Variants of a minibinder against a Microvirga cold-shock protein

The starting design is a 94-residue helical minibinder that rests its second and third helices against strands and loops of a cold-shock protein from Microvirga.

Target: MTQKFQVGQTVLPAHSRGANPGTYVIVQVLPETSHERQYRIKSLSSASEGVVGETQIKARETEPSLR

Starting design: SLRREIEKEKAKIKKAADKQISVIKRVLKKRDFSKKNQKEIENLFDDISDRVMSARKRLKDHPELKELENEIMSILARALRVLFKHLDARAAHR

Folding the sequences together gives this model.
């Protein structure tokens, strides 16, 4: 079965705009509870935790060597 | 070869993880929980995570290199534990 994100992966809010969207890390993959897979995430800046759906986050899909 | 390329990536990942540990130890020793130090720690972990995920993608179809993938994942797991230790210490600092 496919899960989109892995424990330890850094993610961003899917709809973030502006200069500083904040970065989160996946700390737990949760059981599917309704219409999508959910994840427990932790903010790298504020240490706060929350639960989000797979559609509320996106991978930090970066060019690894931007220079 | 792919093995050789991923061994190089593993070395880079380990170097970044060792640097993260060194920075966190310095921060904890000096109790310097500034936003500047927090951002440096965040950026180091983000770099480690990105490199690990990229390497896993390259290894996806290469089960003969599973041990190498496991080694890389072990480095990430350690980096995550160290990061949480830092975050716990910061929370307790106030």
């Amino acid at each position: 079965m496919t899960q989109k994100f892995q424990v330890g992966q850094t993610v961003l809010p899917a709809h973030s705009r502006g200069a500083n969207p904040g970065t989160y890390v996946i700390v737990q993959v949760l059981p599917e509870t309704s219409h999508e897979r959910q994840y427990r995430i932790k903010s790298l800046s504020s240490a706060s935790e929350g639960v989000v759906g797979e559609t509320q986050i996106k991978a930090r899909e970066t060019e690894p060597s931007l220079r | 070869s792919l093995r050789r390329e991923i061994e190089k990536e593993k070395a880079k990942i380990k170097k970044a993880a060792d640097k993260q540990i060194s920075v966190i130890k310095r921060v904890l020793k000096k109790r310097d929980f500034s936003k500047k130090n927090q951002k440096e720690i965040e950026n180091l972990f983000d770099d480690i995570s990105d490199r690990v995920m990229s390497a896993r993608k390259r290894l996806k179809d290469h089960p003969e290199l599973k041990e190498l993938e496991n080694e890389i994942m072990s480095i990430l797991a350690r980096a995550l534990r160290v990061l949480f230790k830092h975050l716990d210490a910061r929370a307790a600092h106030r």

Every structure and binding outcome here comes from computation, not measurement.

On binder helix 2, Glu42 meets target Leu44 and Ser45, Phe45 covers target Thr10 and Val25, and Asp46 hydrogen-bonds to target Thr10 and forms a salt bridge with target Arg60. Further along, Ser49 bonds to the target backbone at Gly8 and Thr10, and Met53 lies against target Gln6 and Gln9. On helix 3, Leu76 touches target Gly8, Phe84 meets target Val27 and Lys42, Leu87 shares that lysine, and Arg90 bonds to the backbone of target Ser45. All edits are to the binder.

1. Changing glutamine 38 to valine is expected to weaken binding. The glutamine only grazes target Ser45, and the variant cannot be placed reliably, so contacts do not explain the loss. Valine's low helix propensity may contribute.

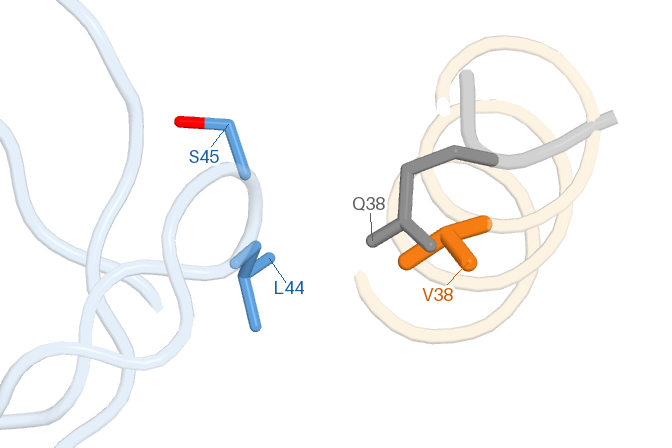
Glutamine 38 (gray) to valine (orange) beside target Leu44 and Ser45 (blue), with the variant laid onto the earlier design's pose. The close-ups each come from a single predicted structure, whose polar contacts are dashed; the discussion ignores those that don't recur across predictions.

2. The leucine 80 to threonine variant is predicted to bind about as well as the start, which remains the running best. Leucine brushes target Val7, Gly8 and Val25, and threonine only Gly8. Such light contacts probably leave little to lose.

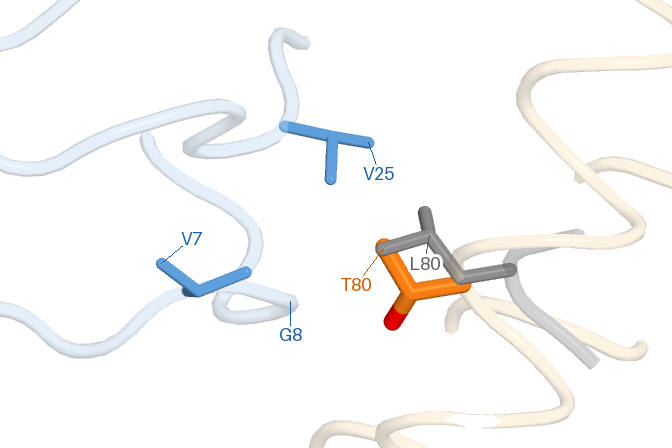
Leucine 80 to threonine, with target Val7, Gly8 and Val25.

3. For arginine 90 to leucine, the computed effect is favorable, and the edit is carried forward. The hydrogen bond to the backbone of target Ser45 gives way to a faint touch, while binder Leu87 gains packing on target Ala47. The bond may have been worth little against the cost of ordering a long, charged side chain.

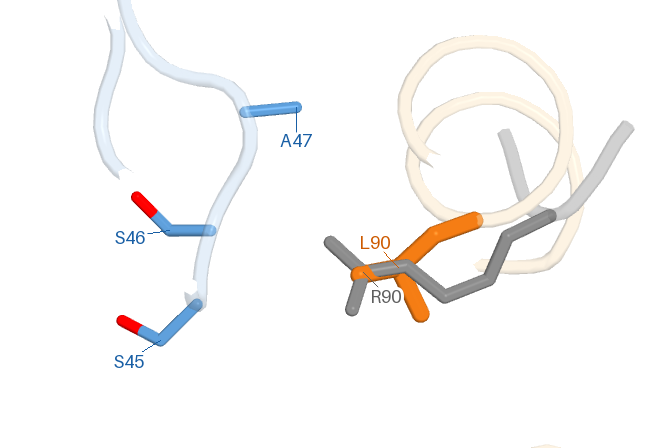
Arginine 90 to leucine, with target Ser45, Ser46 and Ala47.

4. The prediction is that aspartate 46 to isoleucine strengthens binding, and it joins the running best. Aspartate's bonds to target Thr10 and Arg60 are exchanged for packing on target Thr23, Leu44 and Arg60. Binder Asp50 takes up a hydrogen bond to target Thr10, and binder Phe45 reaches target Leu44. The nonpolar parts of this patch appear to suit a hydrophobic partner.

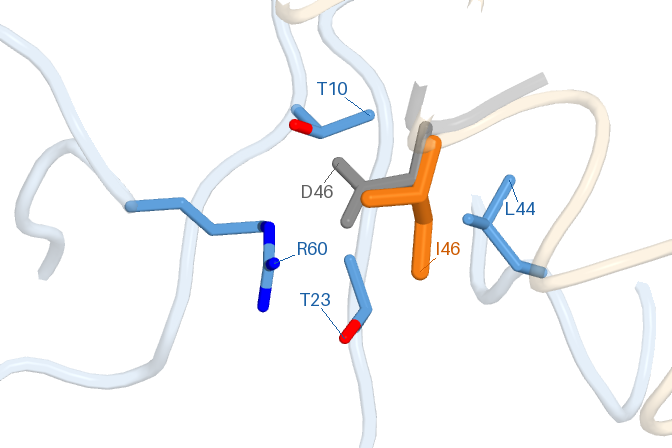
Aspartate 46 to isoleucine, with target Thr10, Thr23, Leu44 and Arg60.

5. The isoleucine 46 to valine variant is modelled as binding about equally well, so isoleucine stays. Valine keeps contact with target Arg60 but falls short of target Thr23 and Leu44. A branched, nonpolar side chain may matter more here than its exact reach.

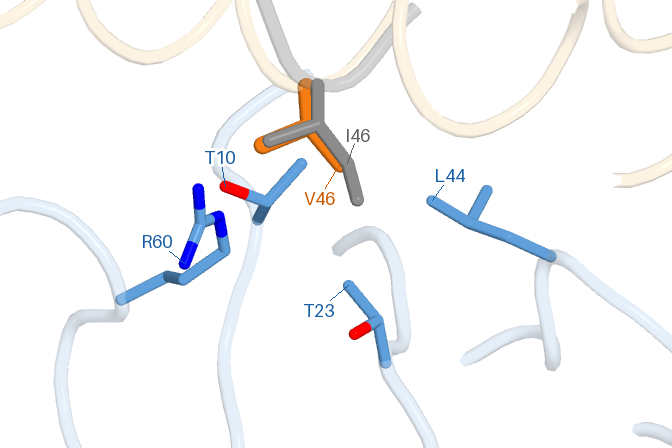
Isoleucine 46 to valine, with target Thr10, Thr23, Leu44 and Arg60.

6. Arginine 94 to isoleucine has no appreciable computed effect and is not kept. The terminal arginine skims target Ser45 and Ser46, and isoleucine makes no lasting contact, consistent with a chain end that contributes little.

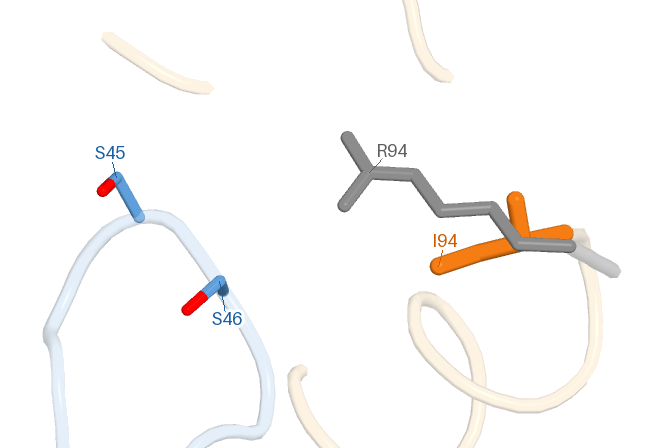
Arginine 94 to isoleucine, with target Ser45 and Ser46.

7. Together, leucine 80 to threonine and leucine 90 to tyrosine are expected to strengthen binding, and both are carried forward. Position 80 moves its packing from target Val25 to Gly8. Tyrosine lies against target Ser46, where leucine had only grazed target Ser45, and binder Asp50 gains packing on target Arg60 and Thr62. The ring's reach may help, but the threonine was tried alone only in an earlier background, so the gain belongs to the pair.

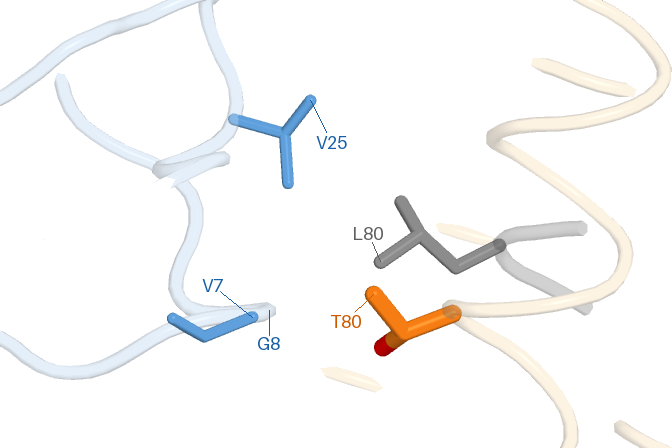
Leucine 80 to threonine, with target Val7, Gly8 and Val25.

8. The phenylalanine 84 to histidine variant is predicted to bind much like the running best, which is retained. Histidine keeps target Val27 and trades target Val7 and Val25 for Lys42. Either ring seems able to cover part of this surface.

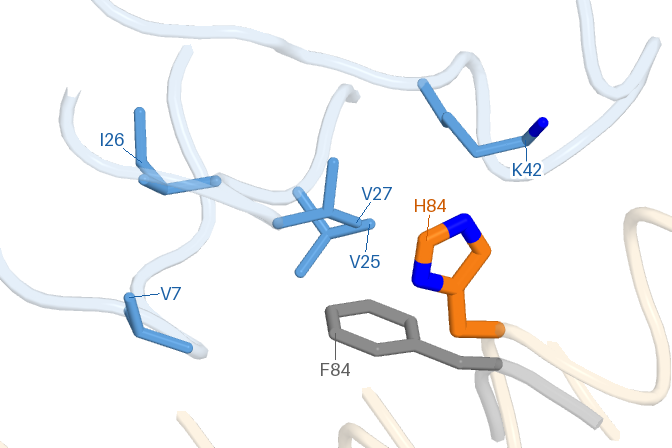
Phenylalanine 84 to histidine, with target Val7, Val25, Val27 and Lys42.

9. Alanine 91 to phenylalanine is computed to be unfavorable. Alanine scarcely reaches target Ala47, whereas the ring presses on target Ser45, Ser46 and Ala47. The binder shifts, its Ile46 losing target Thr23 and its Asp50 losing packing on target Arg60 and Thr62. Bulk at this edge probably disturbs the fit of helix 2.

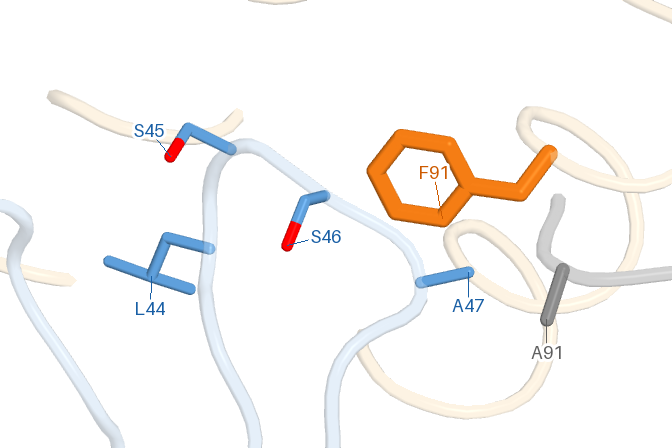
Alanine 91 to phenylalanine, with target Leu44, Ser45, Ser46 and Ala47.

10. The expectation is that methionine 53 to serine leaves binding essentially unchanged, and methionine stays. Serine does not sustain the packing on target Gln6 and Gln9, while binder Ser49 swaps a bond to the backbone of target Gly8 for one to target Thr10. Covering these polar glutamines appears to add little.

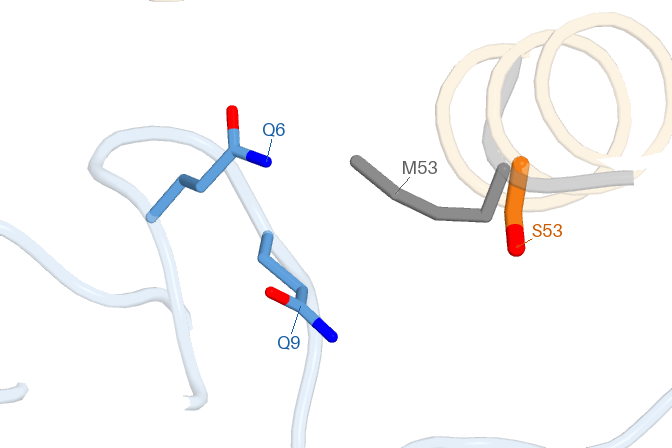
Methionine 53 to serine, with target Gln6 and Gln9.

11. The glutamate 42 to tryptophan variant is predicted to bind the target far worse. Both side chains rest on target Leu44, but binder Ile46 loses target Thr23 and Arg60, and binder Asp50 also stops packing against that arginine. The large indole may keep helix 2 from seating, although loss of the negative charge could also matter.

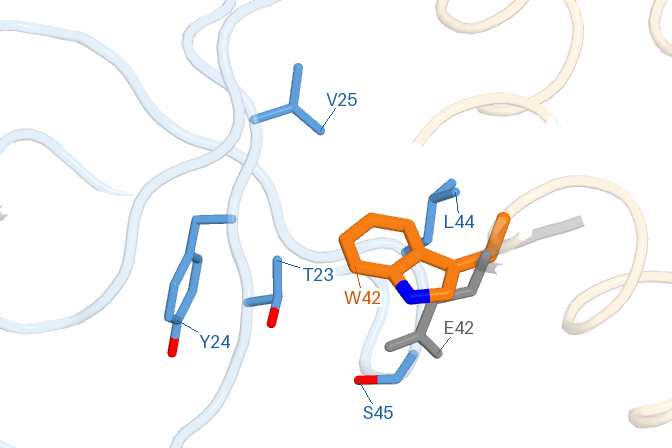
Glutamate 42 to tryptophan, with target Thr23, Val25, Leu44 and Ser45.

12. For arginine 56 to tyrosine, the modelled effect is unfavorable. A hydrogen bond to target Gln6 becomes simple packing. Binder Asp50 also loses packing on target Arg60, as does binder Tyr90 on target Ser46, so the cost may be spread across the interface.

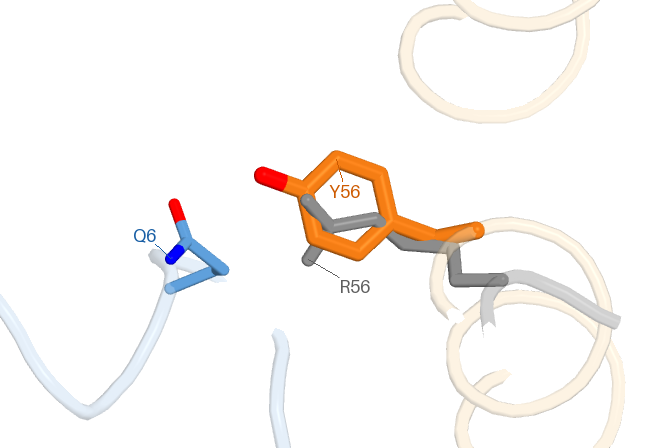
Arginine 56 to tyrosine, with target Gln6.

13. Combining aspartate 50 to glutamine with tyrosine 90 to valine is expected to weaken binding. Glutamine replaces the salt bridge to target Arg60 with bonds to the target backbone at Arg60 and Glu61. Valine loses the contact with target Ser46, and the pose shifts. Either loss could be responsible, and the two cannot be separated here.

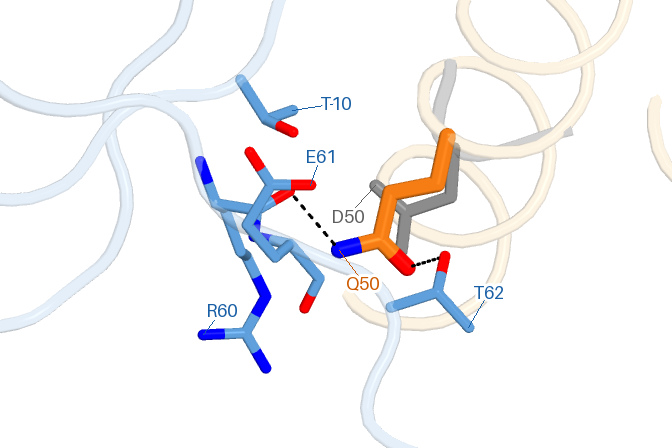
Aspartate 50 to glutamine, with target Thr10, Arg60, Glu61 and Thr62.

14. The arginine 94 to lysine variant is computed to bind about as well as the running best and is not adopted. In this background both residues hydrogen-bond to the backbone of target Ser46, so charge and contact are conserved.

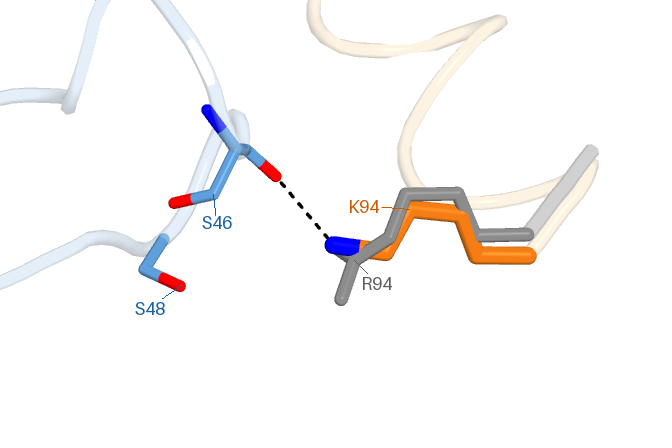
Arginine 94 to lysine, with target Ser46 and Ser48.

15. Serine 54 to histidine has no clear predicted effect, and serine stays. A bond to the backbone of target Ser65 is replaced by a bond to target Glu63 and packing on target Pro64. These contacts near the target's C-terminus may be interchangeable or simply minor.

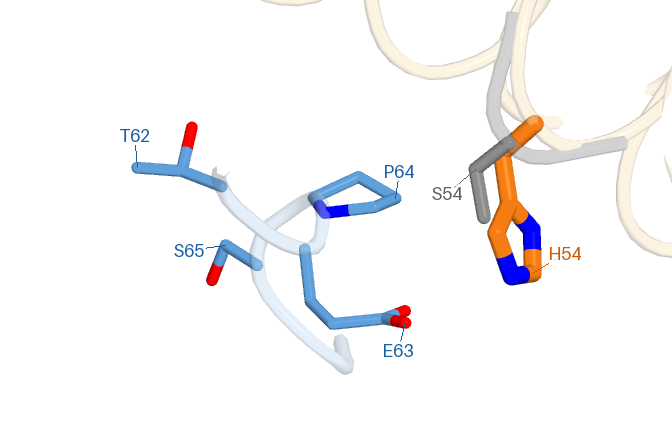
Serine 54 to histidine, with target Thr62, Glu63, Pro64 and Ser65.

16. Changing phenylalanine 45 to tyrosine is expected to leave binding about the same, and the edit is not kept. The ring still covers target Thr10, Val25 and Leu44, and the residue now hydrogen-bonds to the backbone of target Gly8. That bond may only repay the cost of taking a hydroxyl out of water.

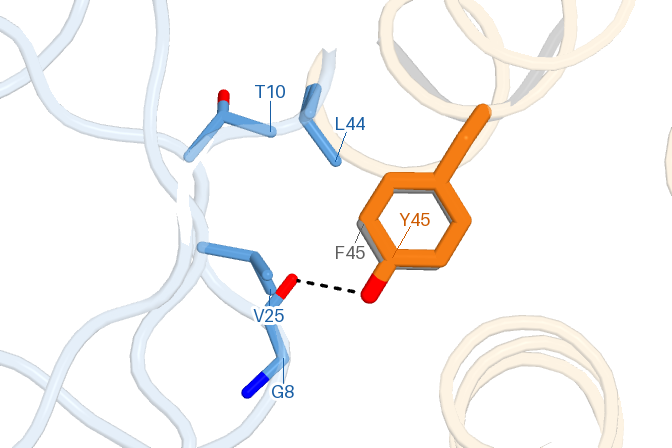
Phenylalanine 45 to tyrosine, with target Gly8, Thr10, Val25 and Leu44.

17. The variant with threonine 80 to asparagine and alanine 91 to tyrosine is predicted to bind far worse. The binder moves: position 80 leaves target Gly8 for target Val51 and Gln56, and position 91 leaves target Ala47 for target Pro21 and Gly22. Binder Asp50 loses packing on target Arg60 and Thr62. A ring at 91 also accompanies a shift in variant 9, but the asparagine may share responsibility.

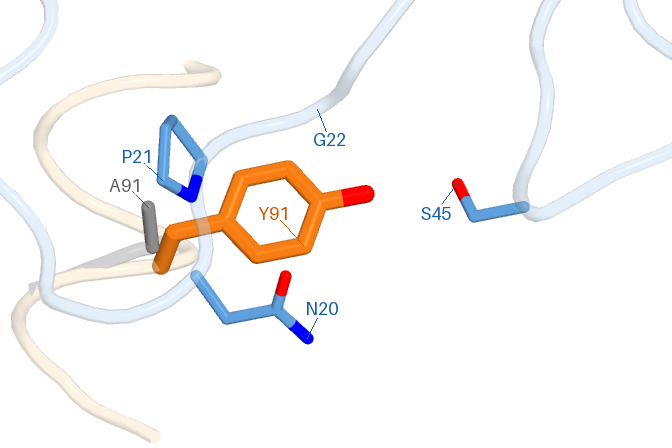
Alanine 91 to tyrosine, with target Asn20, Pro21, Gly22 and Ser45, and the old binder laid onto the new pose.

18. Lysine 12 to leucine is computed to be neutral and is not kept. The lysine, on helix 1, only brushes target Arg67, and leucine makes no persistent contact, as suits a position outside the main interface.

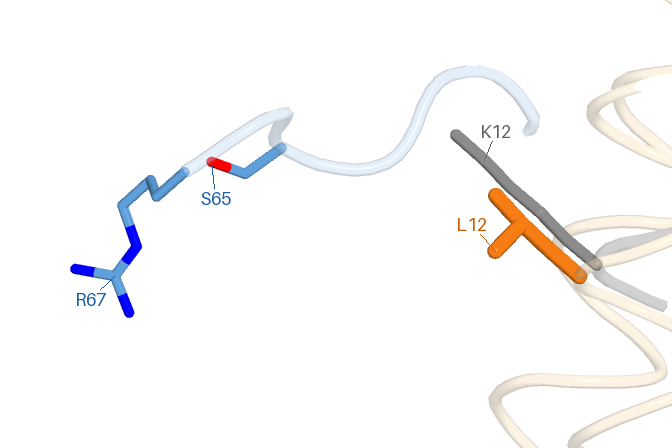
Lysine 12 to leucine, with target Ser65 and Arg67.

19. The prediction is that phenylalanine 45 to alanine strengthens binding, and the edit is carried forward. Alanine keeps target Leu44 but gives up target Gly8, Thr10 and Val25. Binder Ile46 now packs against target Thr10, and binder Ser49 loses its bond to target Gly8 while gaining one to target Thr10 and packing on target Gln9. Removing the ring, which tyrosine had preserved, plausibly lets helix 2 settle closer to this strand.

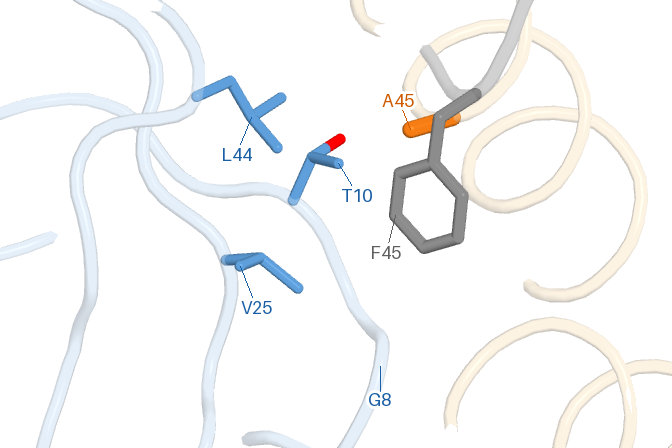
Phenylalanine 45 to alanine, with target Gly8, Thr10, Val25 and Leu44.

The best design overall is variant 19, which differs from the start by Ala45, Ile46, Thr80 and Tyr90. It is predicted to bind far better than the start, and its interface is modelled with confidence.

Final design: SLRREIEKEKAKIKKAADKQISVIKRVLKKRDFSKKNQKEIENLAIDISDRVMSARKRLKDHPELKELENEIMSILARATRVLFKHLDAYAAHR

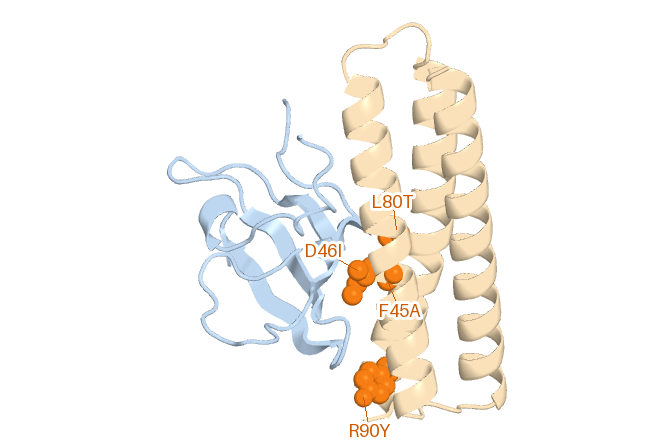
The final complex, with the target pale blue, the binder pale orange and the side chains that differ from the start as orange spheres.

The predictions favor a binder whose helix 2 fits closely against target Thr10, Thr23, Leu44 and Arg60. On the binder, that means a small side chain at 45 and a branched hydrophobic one at 46, supported by Ser49 bonding to target Thr10 and Asp50 pairing with target Arg60. The support is inferred from contacts, since neither residue is edited alone.

On helix 3, the favored design pairs Thr80, on target Gly8, with Tyr90, on target Ser46, and either phenylalanine or histidine serves at 84 over target Val27. Binder Leu76, Leu83 and Leu87 supply further nonpolar packing, and binder Asp88 forms a salt bridge with target Lys42, although none of these is varied. Binder positions 12, 53, 54 and 94 tolerate the substitutions tried.

The predictions disfavor large aromatic side chains at binder positions 42 and 91, tyrosine at 56, valine at 38, and glutamine at 50 combined with valine at 90. Across the series, they appear to reward side chains that let both helices sit well over bulk that adds local contact at the expense of the wider fit.